# Antibody Fv variants against a carboxymuconolactone decarboxylase family protein

Target, a carboxymuconolactone decarboxylase family protein from the Terrabacteria group (residues unprefixed): MEFEFTREEMKQATPALAEYNQNVLWDEMWERPGLSKRDRSLITLAYVISVGRPGPIEFHIPFGLHNGLTKEEISEVITHMAFYAGFPAASNASIIAADVLGEE

Starting Fv (heavy chain H:, light chain L:, each numbered sequentially): VH: EVQLVESGGGLVKPGGSLRLSCAASGFTVDESTMHWVRQAPGKGLEWVSSIAIFGAGTYYADSVKGRFTISRDNSGNSLFLQMNSLRVEDTAVYYCAREAYVYNGFDYYPTNFNWGQGTLVTVSS VL: QSVLTQTPSASGTPGQRVTISCSGSRSNIDADFDYWFQQFPGAAPQLLIYRGTNRASGVPARFSGSKSDTSASLAISGLRSEDEAHYYCAAKLKRTKKRVFGGGTKVTVL

The predicted pose of the binder on its target:
């Protein structure tokens, strides 16, 4: 995975956080065998939909596809989360999904 | 050192087809938003098409929708533009471009935009 | 329908400050103005500013960007002859995620 997960400003202001983000979250936690990357994406999508920040949702929808989720499954996750995180959170995620997944 | 090298340009008659290629190095194409941008002689920049990270979606300018298809080959680290039903107004230098994103767990945003040197497409009878 | 408008030209003498503007055609244009590019004759564009205000690596501090919901500006302070080029703004339309460019501004150093 060659995606950039840490800004230079993070490395300077909070070096331990930047190390944990790269070396533990991405290089270790996402690589643990106890759950597949697909299952980790499902859990992470439920979390980011509940929080409602656009950036994490915009990233984790395509990353979920990369990890083996289908567009249909992402739609089901968003629908499911309406009943746990609320309809405003699910509606926010739905609009972001429409933008990120495009027509093709 | 990010590099983008376009190829496949040339002279073609109206109604014809061309396939442009962009060979990338110094980054993984699947992990960037990739673009085709064209510039007609003596004119400004015009966005043509994009493909999102991990192949999530493709996007086209109205002027090319239905005629052009953007794609990538992750094993060859390459971007393509299939151009069909070419018109004289499609004459331009075509640039491959890479838009780099950062995701820090909180924000997801672009931090860089790299250009190739372009390949000339001329559509004339 | 969105249209980005740039002034077609700007000029100054060495040492002066030149400001280039880029705006949407209507006040309700919902666009994220994010990039400024510099293009010398016969060359590909090069990134100057990303996220509206951040200088790309290697770009001198005399280049600065600013933006609002409806417009973006590029300022060149301490103008030099090497700054003579075409400058393009770019935005992403929030609703469609389509990329749009301004028409370009030719900066001339007198």
């Amino acid at each position: 995975m060659e995606f950039e997960f840490t800004r230079e400003e993070m490395k300077q202001a909070t070096p331990a956080l930047a190390e944990y983000n790269q070396n533990v979250l991405w290089d270790e936690m996402w690589e643990r065998p106890g759950l597949s990357k697909r299952d980790r994406s499902l859990i992470t999508l439920a979390y980011v939909i509940s929080v409602g920040r656009p950036g994490p949702i915009e990233f984790h929808i395509p990353f979920g596809l990369h990890n083996g989720l289908t567009k249909e499954e992402i739609s089901e996750v968003i629908t499911h989360m309406a009943f746990y995180a609320g309809f405003p959170a699910a509606s926010n995620a739905s609009i972001i999904a429409a933008d990120v997944l495009g027509e093709e | 050192e990010v590099q983008l090298v376009e190829s496949g340009g040339g002279l073609v008659k109206p109604g014809g087809s061309l396939r442009l290629s962009c060979a990338a190095s110094g980054f993984t194409v699947d992990e960037s938003t990739m673009h085709w941008v064209r510039q007609a002689p003596g004119k400004g920049l015009e966005w043509v098409s994009s493909i999102a990270i991990f192949g999530a979606g493709t996007y086209y300018a109205d002027s090319v929708k239905g005629r052009f298809t953007i794609s990538r080959d992750n094993s060859g680290n390459s971007l393509f533009l299939q151009m069909n039903s070419l018109r004289v107004e499609d004459t331009a230098v075509y640039y491959c471009a890479r838009e780099a994103y950062v995701y820090n767990g909180f924000d997801y945003y672009p931090t860089n935009f790299n250009w190739g040197q372009g390949t000339l497409v001329t559509v004339s009878s | 329908q969105s249209v980005l408008t740039q002034t077609p030209s700007a000029s100054g003498t060495p040492g002066q400050r030149v400001t280039i503007s880029c705006s949407g055609s209507r006040s309700n244009i919902d666009a994220d103005f994010d990039y400024w590019f510099q293009q010398f004759p016969g060359a590909a564009p090069q990134l100057l500013i990303y996220r509206g205000t951040n200088r790309a690596s290697g770009v001198p501090a005399r280049f600065s960007g600013s933006k609002s919901d409806t417009s973006a500006s590029l300022a060149i302070s301490g103008l030099r002859s090497e700054d003579e080029a075409h400058y393009y703004c770019a935005a992403k339309l929030k609703r469609t995620k389509k990329r749009v460019f301004g028409g370009g501004t030719k900066v001339t150093v007198l």

All structures and outcomes here are computed predictions, not measurements.

## H:F106W + L:T96N

In CDR-H3, H:Phe106 lay against Arg53 and hydrogen-bonded to it through the backbone; L:Thr96 had no steady contact. The variant was predicted to bind better and became the running best. The tryptophan kept both interactions and reached Val51, while L:Asn96 grazed Asp99. The larger ring may have helped, though neither edit was tested alone.

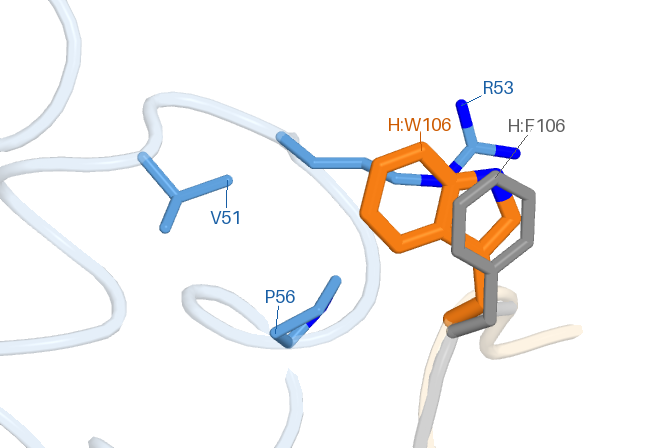
H:F106W near Val51, Arg53 and Pro56, with the old side chain gray, the new orange and target residues blue. Each close-up shows one of several predicted models, with close polar atoms joined by dashes; the text follows the consensus of the predictions, so the two can differ.

## H:Y59F + H:V102N + H:Y109D + L:K94N

H:Tyr59 in CDR-H2 hydrogen-bonded to the backbone of Asp99, Val100 and Gly102. H:Val102 touched Glu4 and Arg7, H:Tyr109 hydrogen-bonded to Arg7, and L:Lys94 brushed Asp99. Predicted binding improved, and all four edits were carried forward. H:Asp109 formed a salt bridge with Arg7, and H:Asn102 hydrogen-bonded to Arg7 and the backbone of Glu4 and Thr6. These gains plausibly outweighed the bonds lost with the hydroxyl of H:Tyr59.

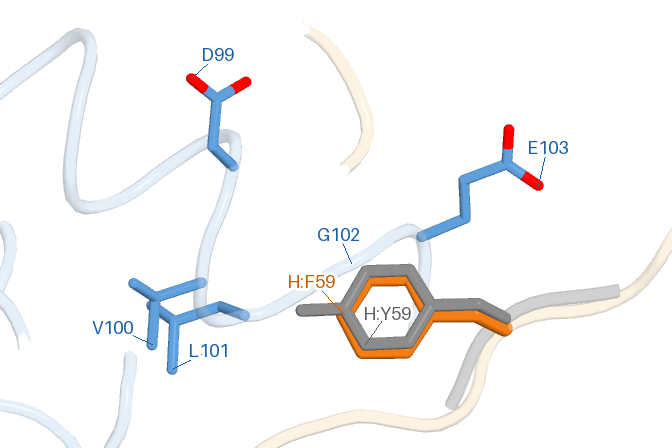
H:Y59F beside the target stretch from Asp99 to Glu103.

## H:F54Y + H:Y103M

H:Phe54 rested on Met1, Pro62, Phe63 and His66. H:Tyr103 nestled among Phe5, Trp26, Pro56, Phe59 and His60, hydrogen-bonding to His60 and, backbone to backbone, to Glu4. The pair scored far below the running best. H:Tyr54 kept most contacts, but the methionine retained only Phe59 and the Glu4 bond while adding Phe3. It probably filled this aromatic pocket poorly.

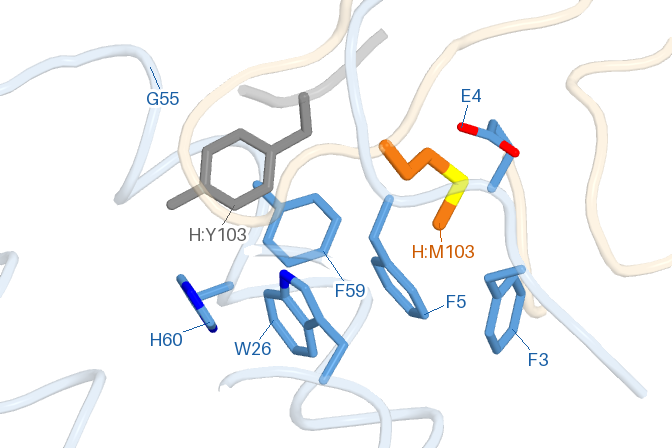
H:Y103M with Phe5, Trp26, Phe59 and His60.

## H:F27H + H:G105L

H:Phe27 barely reached Glu2, and H:Gly105 only skimmed Pro56. Replacing them was predicted to be very damaging. The histidine had no steady contact; the leucine reached Met10, but H:Asn102 lost its bonds to the target backbone. A side chain in place of glycine may have distorted CDR-H3.

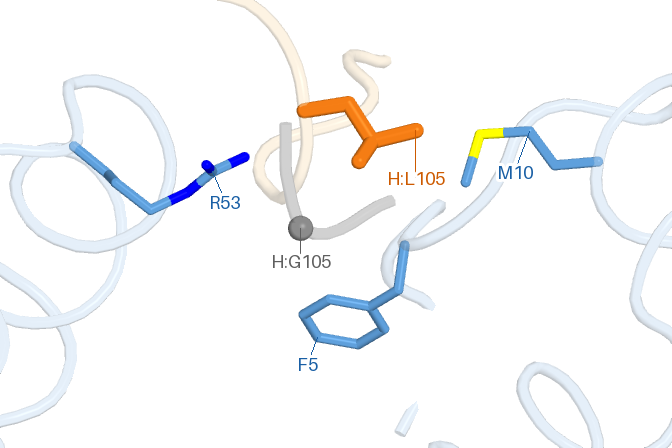
H:G105L near Phe5, Met10 and Arg53, with the old binder laid onto the new pose.

## H:T28I + H:G57A + H:Y101E + H:Y103N

H:Thr28 hydrogen-bonded to Glu2, and H:Tyr103 filled its pocket. H:Gly57 lightly touched Val100 and Leu101, as H:Tyr101 did Phe3 and Glu4. This variant was predicted to bind much worse and could not be placed reliably. Losing the pocket ring and putting a carboxylate near Glu4 were both plausible causes.

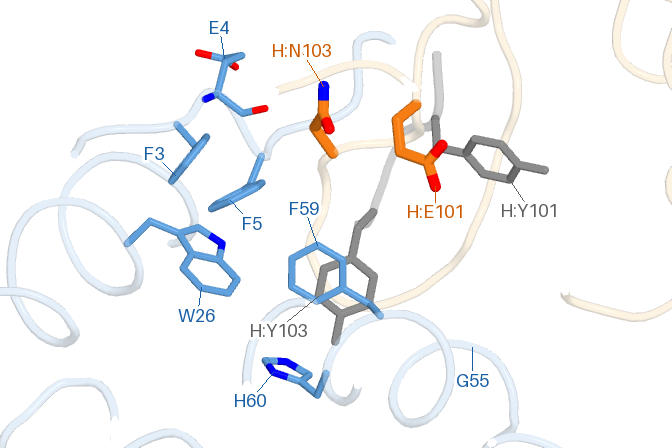
H:Y103N and H:Y101E with Phe3, Glu4, Trp26 and Phe59.

## H:N104I + H:D107E

H:Asn104 sat loosely by Phe5, Arg7 and Met10, while H:Asp107 formed a salt bridge with Arg53. Predicted binding fell sharply. The isoleucine lay against Thr6, Arg7 and Met10, but the glutamate only grazed Arg53 and Arg7. Keeping the charge did not keep the bridge, perhaps because the longer side chain misplaced its carboxylate.

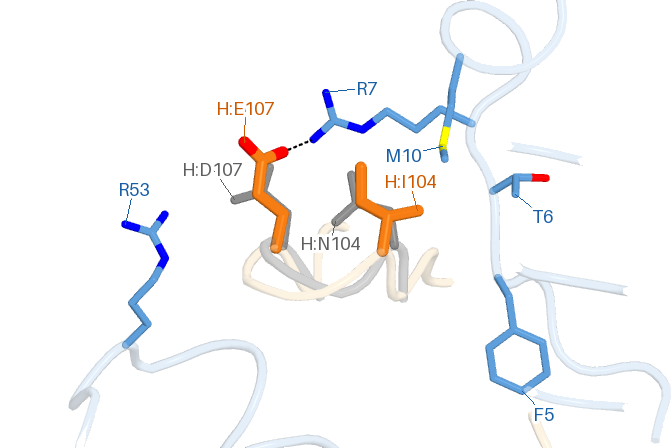
H:N104I and H:D107E near Arg7, Met10 and Arg53.

## H:F59R + H:Y103I

H:Phe59 leaned on Gly102, and H:Tyr103 occupied the Trp26 pocket. These edits were expected to hurt badly. The arginine gained a bond to the Asp99 backbone, but the isoleucine missed Trp26 and His60, and its backbone bond moved from Glu4 to Phe5. CDR-H1 also lost its bonds to Glu2 and Phe3, suggesting that the target's N-terminal segment had slipped.

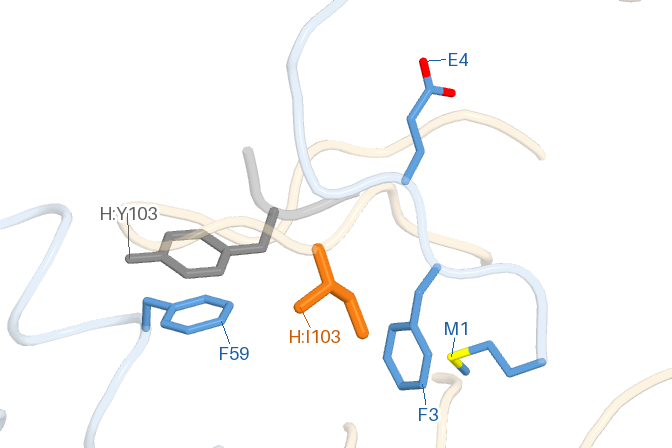
H:Y103I near Phe3, Glu4 and Phe59, with the old binder laid onto the new pose.

## H:T28V + H:Y103A

H:Thr28 supplied a hydrogen bond to Glu2, and H:Tyr103 the pocket ring. The variant scored well below the running best, by a large margin. Valine, lacking a hydroxyl, merely brushed Glu2, and alanine touched only Phe59. The emptied pocket was probably the greater cost.

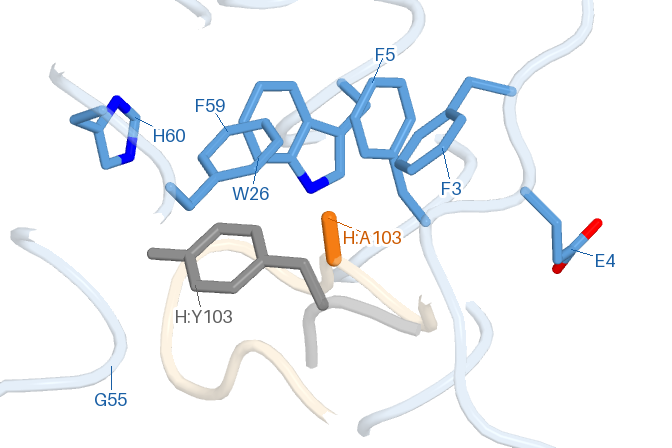
H:Y103A with Phe5, Trp26, Phe59 and His60.

## H:I53Q + H:Y101D + H:D109G + L:R95Q

H:Ile53 contacted Pro62, and H:Tyr101 skimmed Phe3 and Glu4. H:Asp109 and L:Arg95 formed salt bridges with Arg7 and Asp99, respectively. Predicted binding was greatly reduced, and no dependable pose emerged. Removing both bridging charges could have explained this, as could the new acid near Glu4.

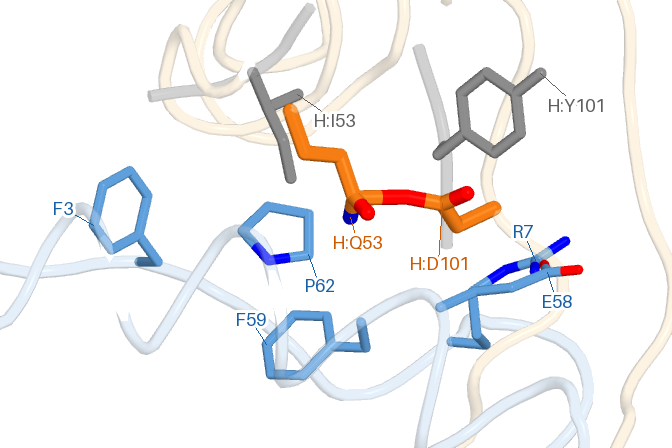
H:I53Q and H:Y101D with Phe3, Phe59 and Pro62.

## H:N104L + H:W106Y

H:Asn104 made only glancing contacts, whereas H:Trp106 lay against Arg53 with a backbone hydrogen bond. The changes were predicted to be highly damaging. Leucine met Phe5, and tyrosine stayed on Arg53 without the bond. CDR-H1 lost bonds to Glu2 and Phe3, so the cost may have spread beyond the edited loop.

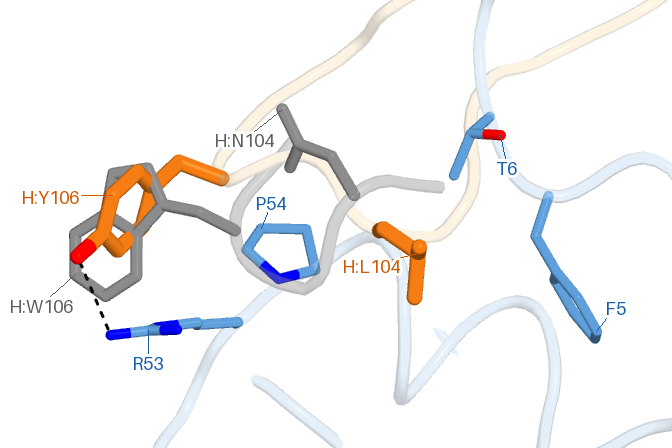
H:W106Y and H:N104L near Phe5 and Arg53, with the old binder laid onto the new pose.

## H:N102V + H:Y108L

H:Asn102 hydrogen-bonded to Glu4, Thr6 and Arg7, while H:Tyr108 covered Phe3, Gly55, Glu58 and Phe59. The variant scored above the running best and replaced it. The restored valine lay along Glu4 to Arg7, and the leucine kept all the tyrosine's partners except Gly55. H:Phe54 gained Phe59, although H:Tyr103 lost its hydrogen bond to His60. Closer nonpolar fit may have compensated, and the asparagine's bonds were evidently dispensable.

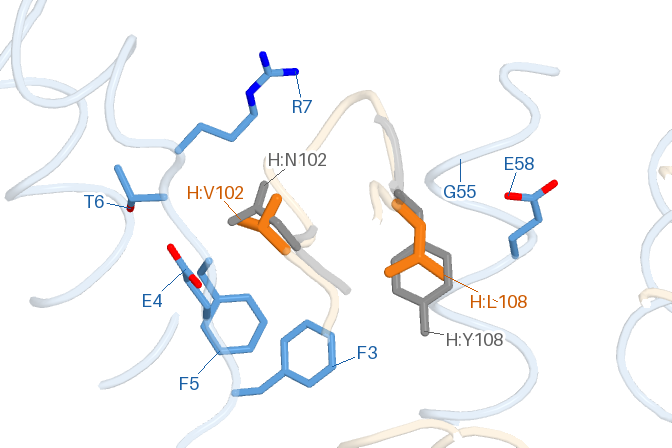
H:N102V and H:Y108L with Phe3 to Arg7, Gly55 and Glu58.

## H:A56V + H:Y101I

H:Ala56 touched Pro62 and made a backbone hydrogen bond to Lys71; H:Tyr101 grazed Phe3 and Glu4. The pair was expected to hurt considerably. Valine reached Leu65 but lost the Lys71 bond, isoleucine met Phe3, and H:Ile53 left Pro62. Extra bulk may have pushed CDR-H2 off its seat.

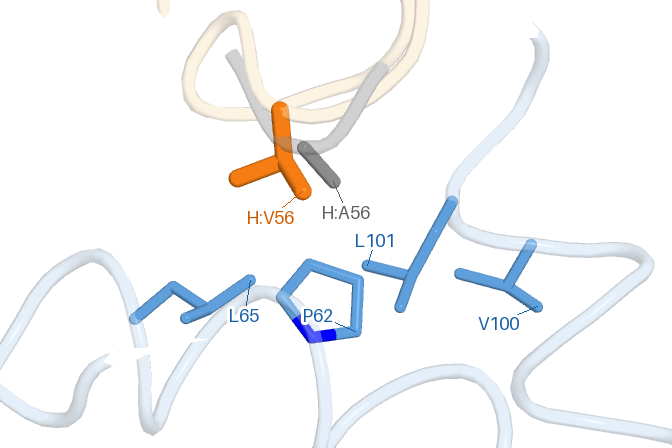
H:A56V near Pro62, Leu65, Val100 and Leu101.

## H:F54Y + H:A56I + H:Y103M + H:L108G

H:Phe54 and H:Ala56 shared Pro62, while H:Tyr103 and H:Leu108 both contacted Phe3 and Phe59. The variant was predicted to bind far worse. Its pose was too uncertain to read, but it probably disturbed the nonpolar contacts of both loops at once.

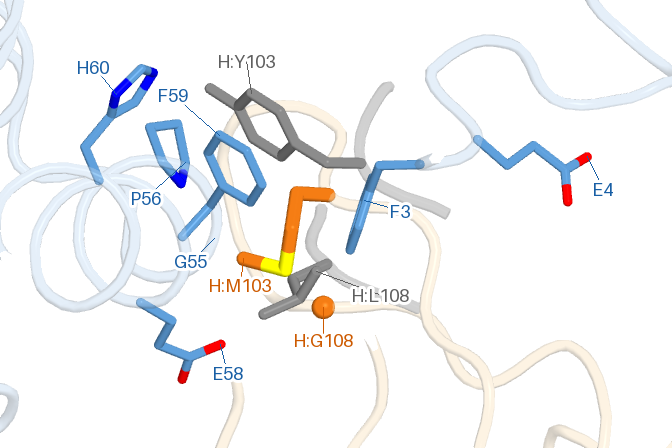
H:Y103M and H:L108G near Phe3, Phe59 and His60, with the variant laid onto the earlier design's pose.

## H:I53L + H:F59Y + H:W106F + H:T111D

H:Ile53 touched Pro62, H:Phe59 touched Gly102, H:Trp106 held Arg53, and H:Thr111 brushed Glu4. Predicted binding was reduced. The leucine moved to Phe3, the aspartate had no steady partner, and the tyrosine regained bonds to the Asp99 and Gly102 backbone. However, H:Phe106 lacked the backbone bond to Arg53 and H:Asp107 lost its salt bridge, so a looser hold on that arginine likely contributed.

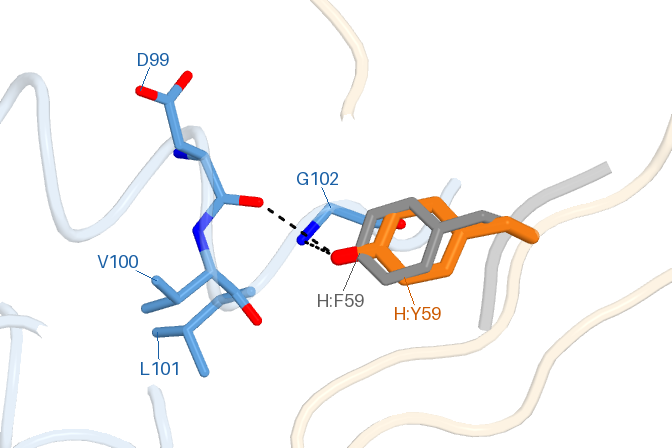
H:F59Y beside Asp99, Val100, Leu101 and Gly102.

## H:F54Y + H:A56S + H:N104G + H:D109N

H:Phe54 and H:Ala56 sat on the Pro62 helix; H:Asn104 touched Arg7, and H:Asp109 paired with its charge. The set scored far below the running best, without a trustworthy pose. Neutralizing the aspartate would have removed a salt bridge, though the other edits may have mattered as much.

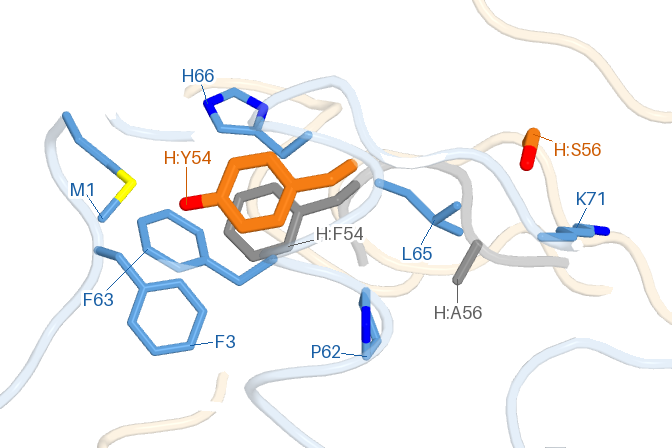
H:F54Y and H:A56S near Pro62, His66 and Lys71, with the variant laid onto the earlier design's pose.

## H:E31D + H:F54L + H:Y103S + H:N104D

H:Glu31 hydrogen-bonded to the backbone of Glu2 and Phe3. H:Phe54 covered the Pro62 helix, H:Tyr103 filled its pocket, and H:Asn104 touched Arg7. Predicted binding dropped steeply. The shorter H:Asp31 lost both bonds, leucine lost Met1 and Phe59, and serine kept only Phe59 and the Glu4 bond. New backbone bonds from H:Asp104 to Asn21 and Trp26 apparently could not compensate.

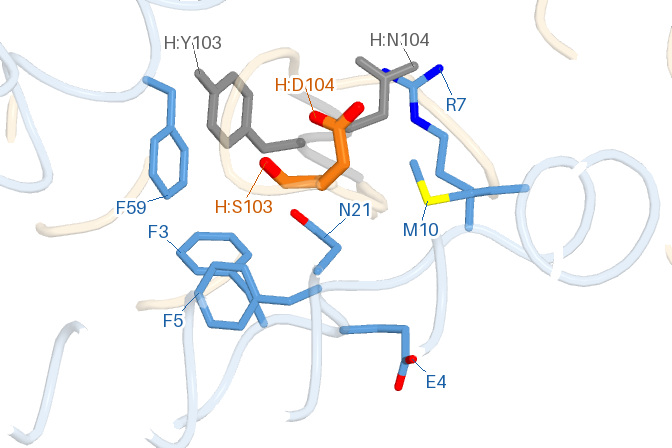
H:Y103S and H:N104D with Phe5, Arg7, Asn21 and Phe59.

## The overall best design

The best design carried H:Y59F + H:F106W + H:Y108L + H:Y109D + L:K94N + L:T96N. It was predicted to bind far better than the start, with a confidently modelled interface.

Its sequence: VH: EVQLVESGGGLVKPGGSLRLSCAASGFTVDESTMHWVRQAPGKGLEWVSSIAIFGAGTFYADSVKGRFTISRDNSGNSLFLQMNSLRVEDTAVYYCAREAYVYNGWDLDPTNFNWGQGTLVTVSS VL: QSVLTQTPSASGTPGQRVTISCSGSRSNIDADFDYWFQQFPGAAPQLLIYRGTNRASGVPARFSGSKSDTSASLAISGLRSEDEAHYYCAAKLNRNKKRVFGGGTKVTVL

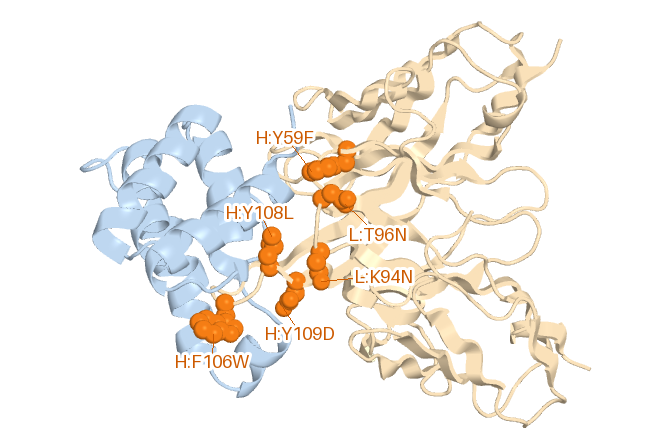
The whole complex, with the target pale blue, the binder pale orange and side chains that differ from the start as orange spheres.

## What this target wants

The predictions favored a CDR-H3 built around H:Tyr103, with its ring among Phe3, Phe5, Trp26, Phe59 and His60 and its backbone paired with Glu4. Every variant replacing it fared far worse, although each carried other edits. Around it, they favored nonpolar H:Val102 and H:Leu108, and on the Pro62 helix, H:Ile53, aromatic H:Phe54 and small H:Ala56.

Polar partners completed the modelled interface: H:Trp106 and H:Asp107 at Arg53, H:Asp109 at Arg7, L:Arg95 at Asp99, L:Lys97 at Glu58, and H:Thr28 and H:Glu31 at the target's N-terminus.

With the caveat that no edit was isolated, the predictions argued against shrinking H:Tyr103, enlarging H:Ala56 or H:Gly105, replacing H:Asn104, placing acids near Glu4, and neutralizing or lengthening the aspartates that met the target's arginines.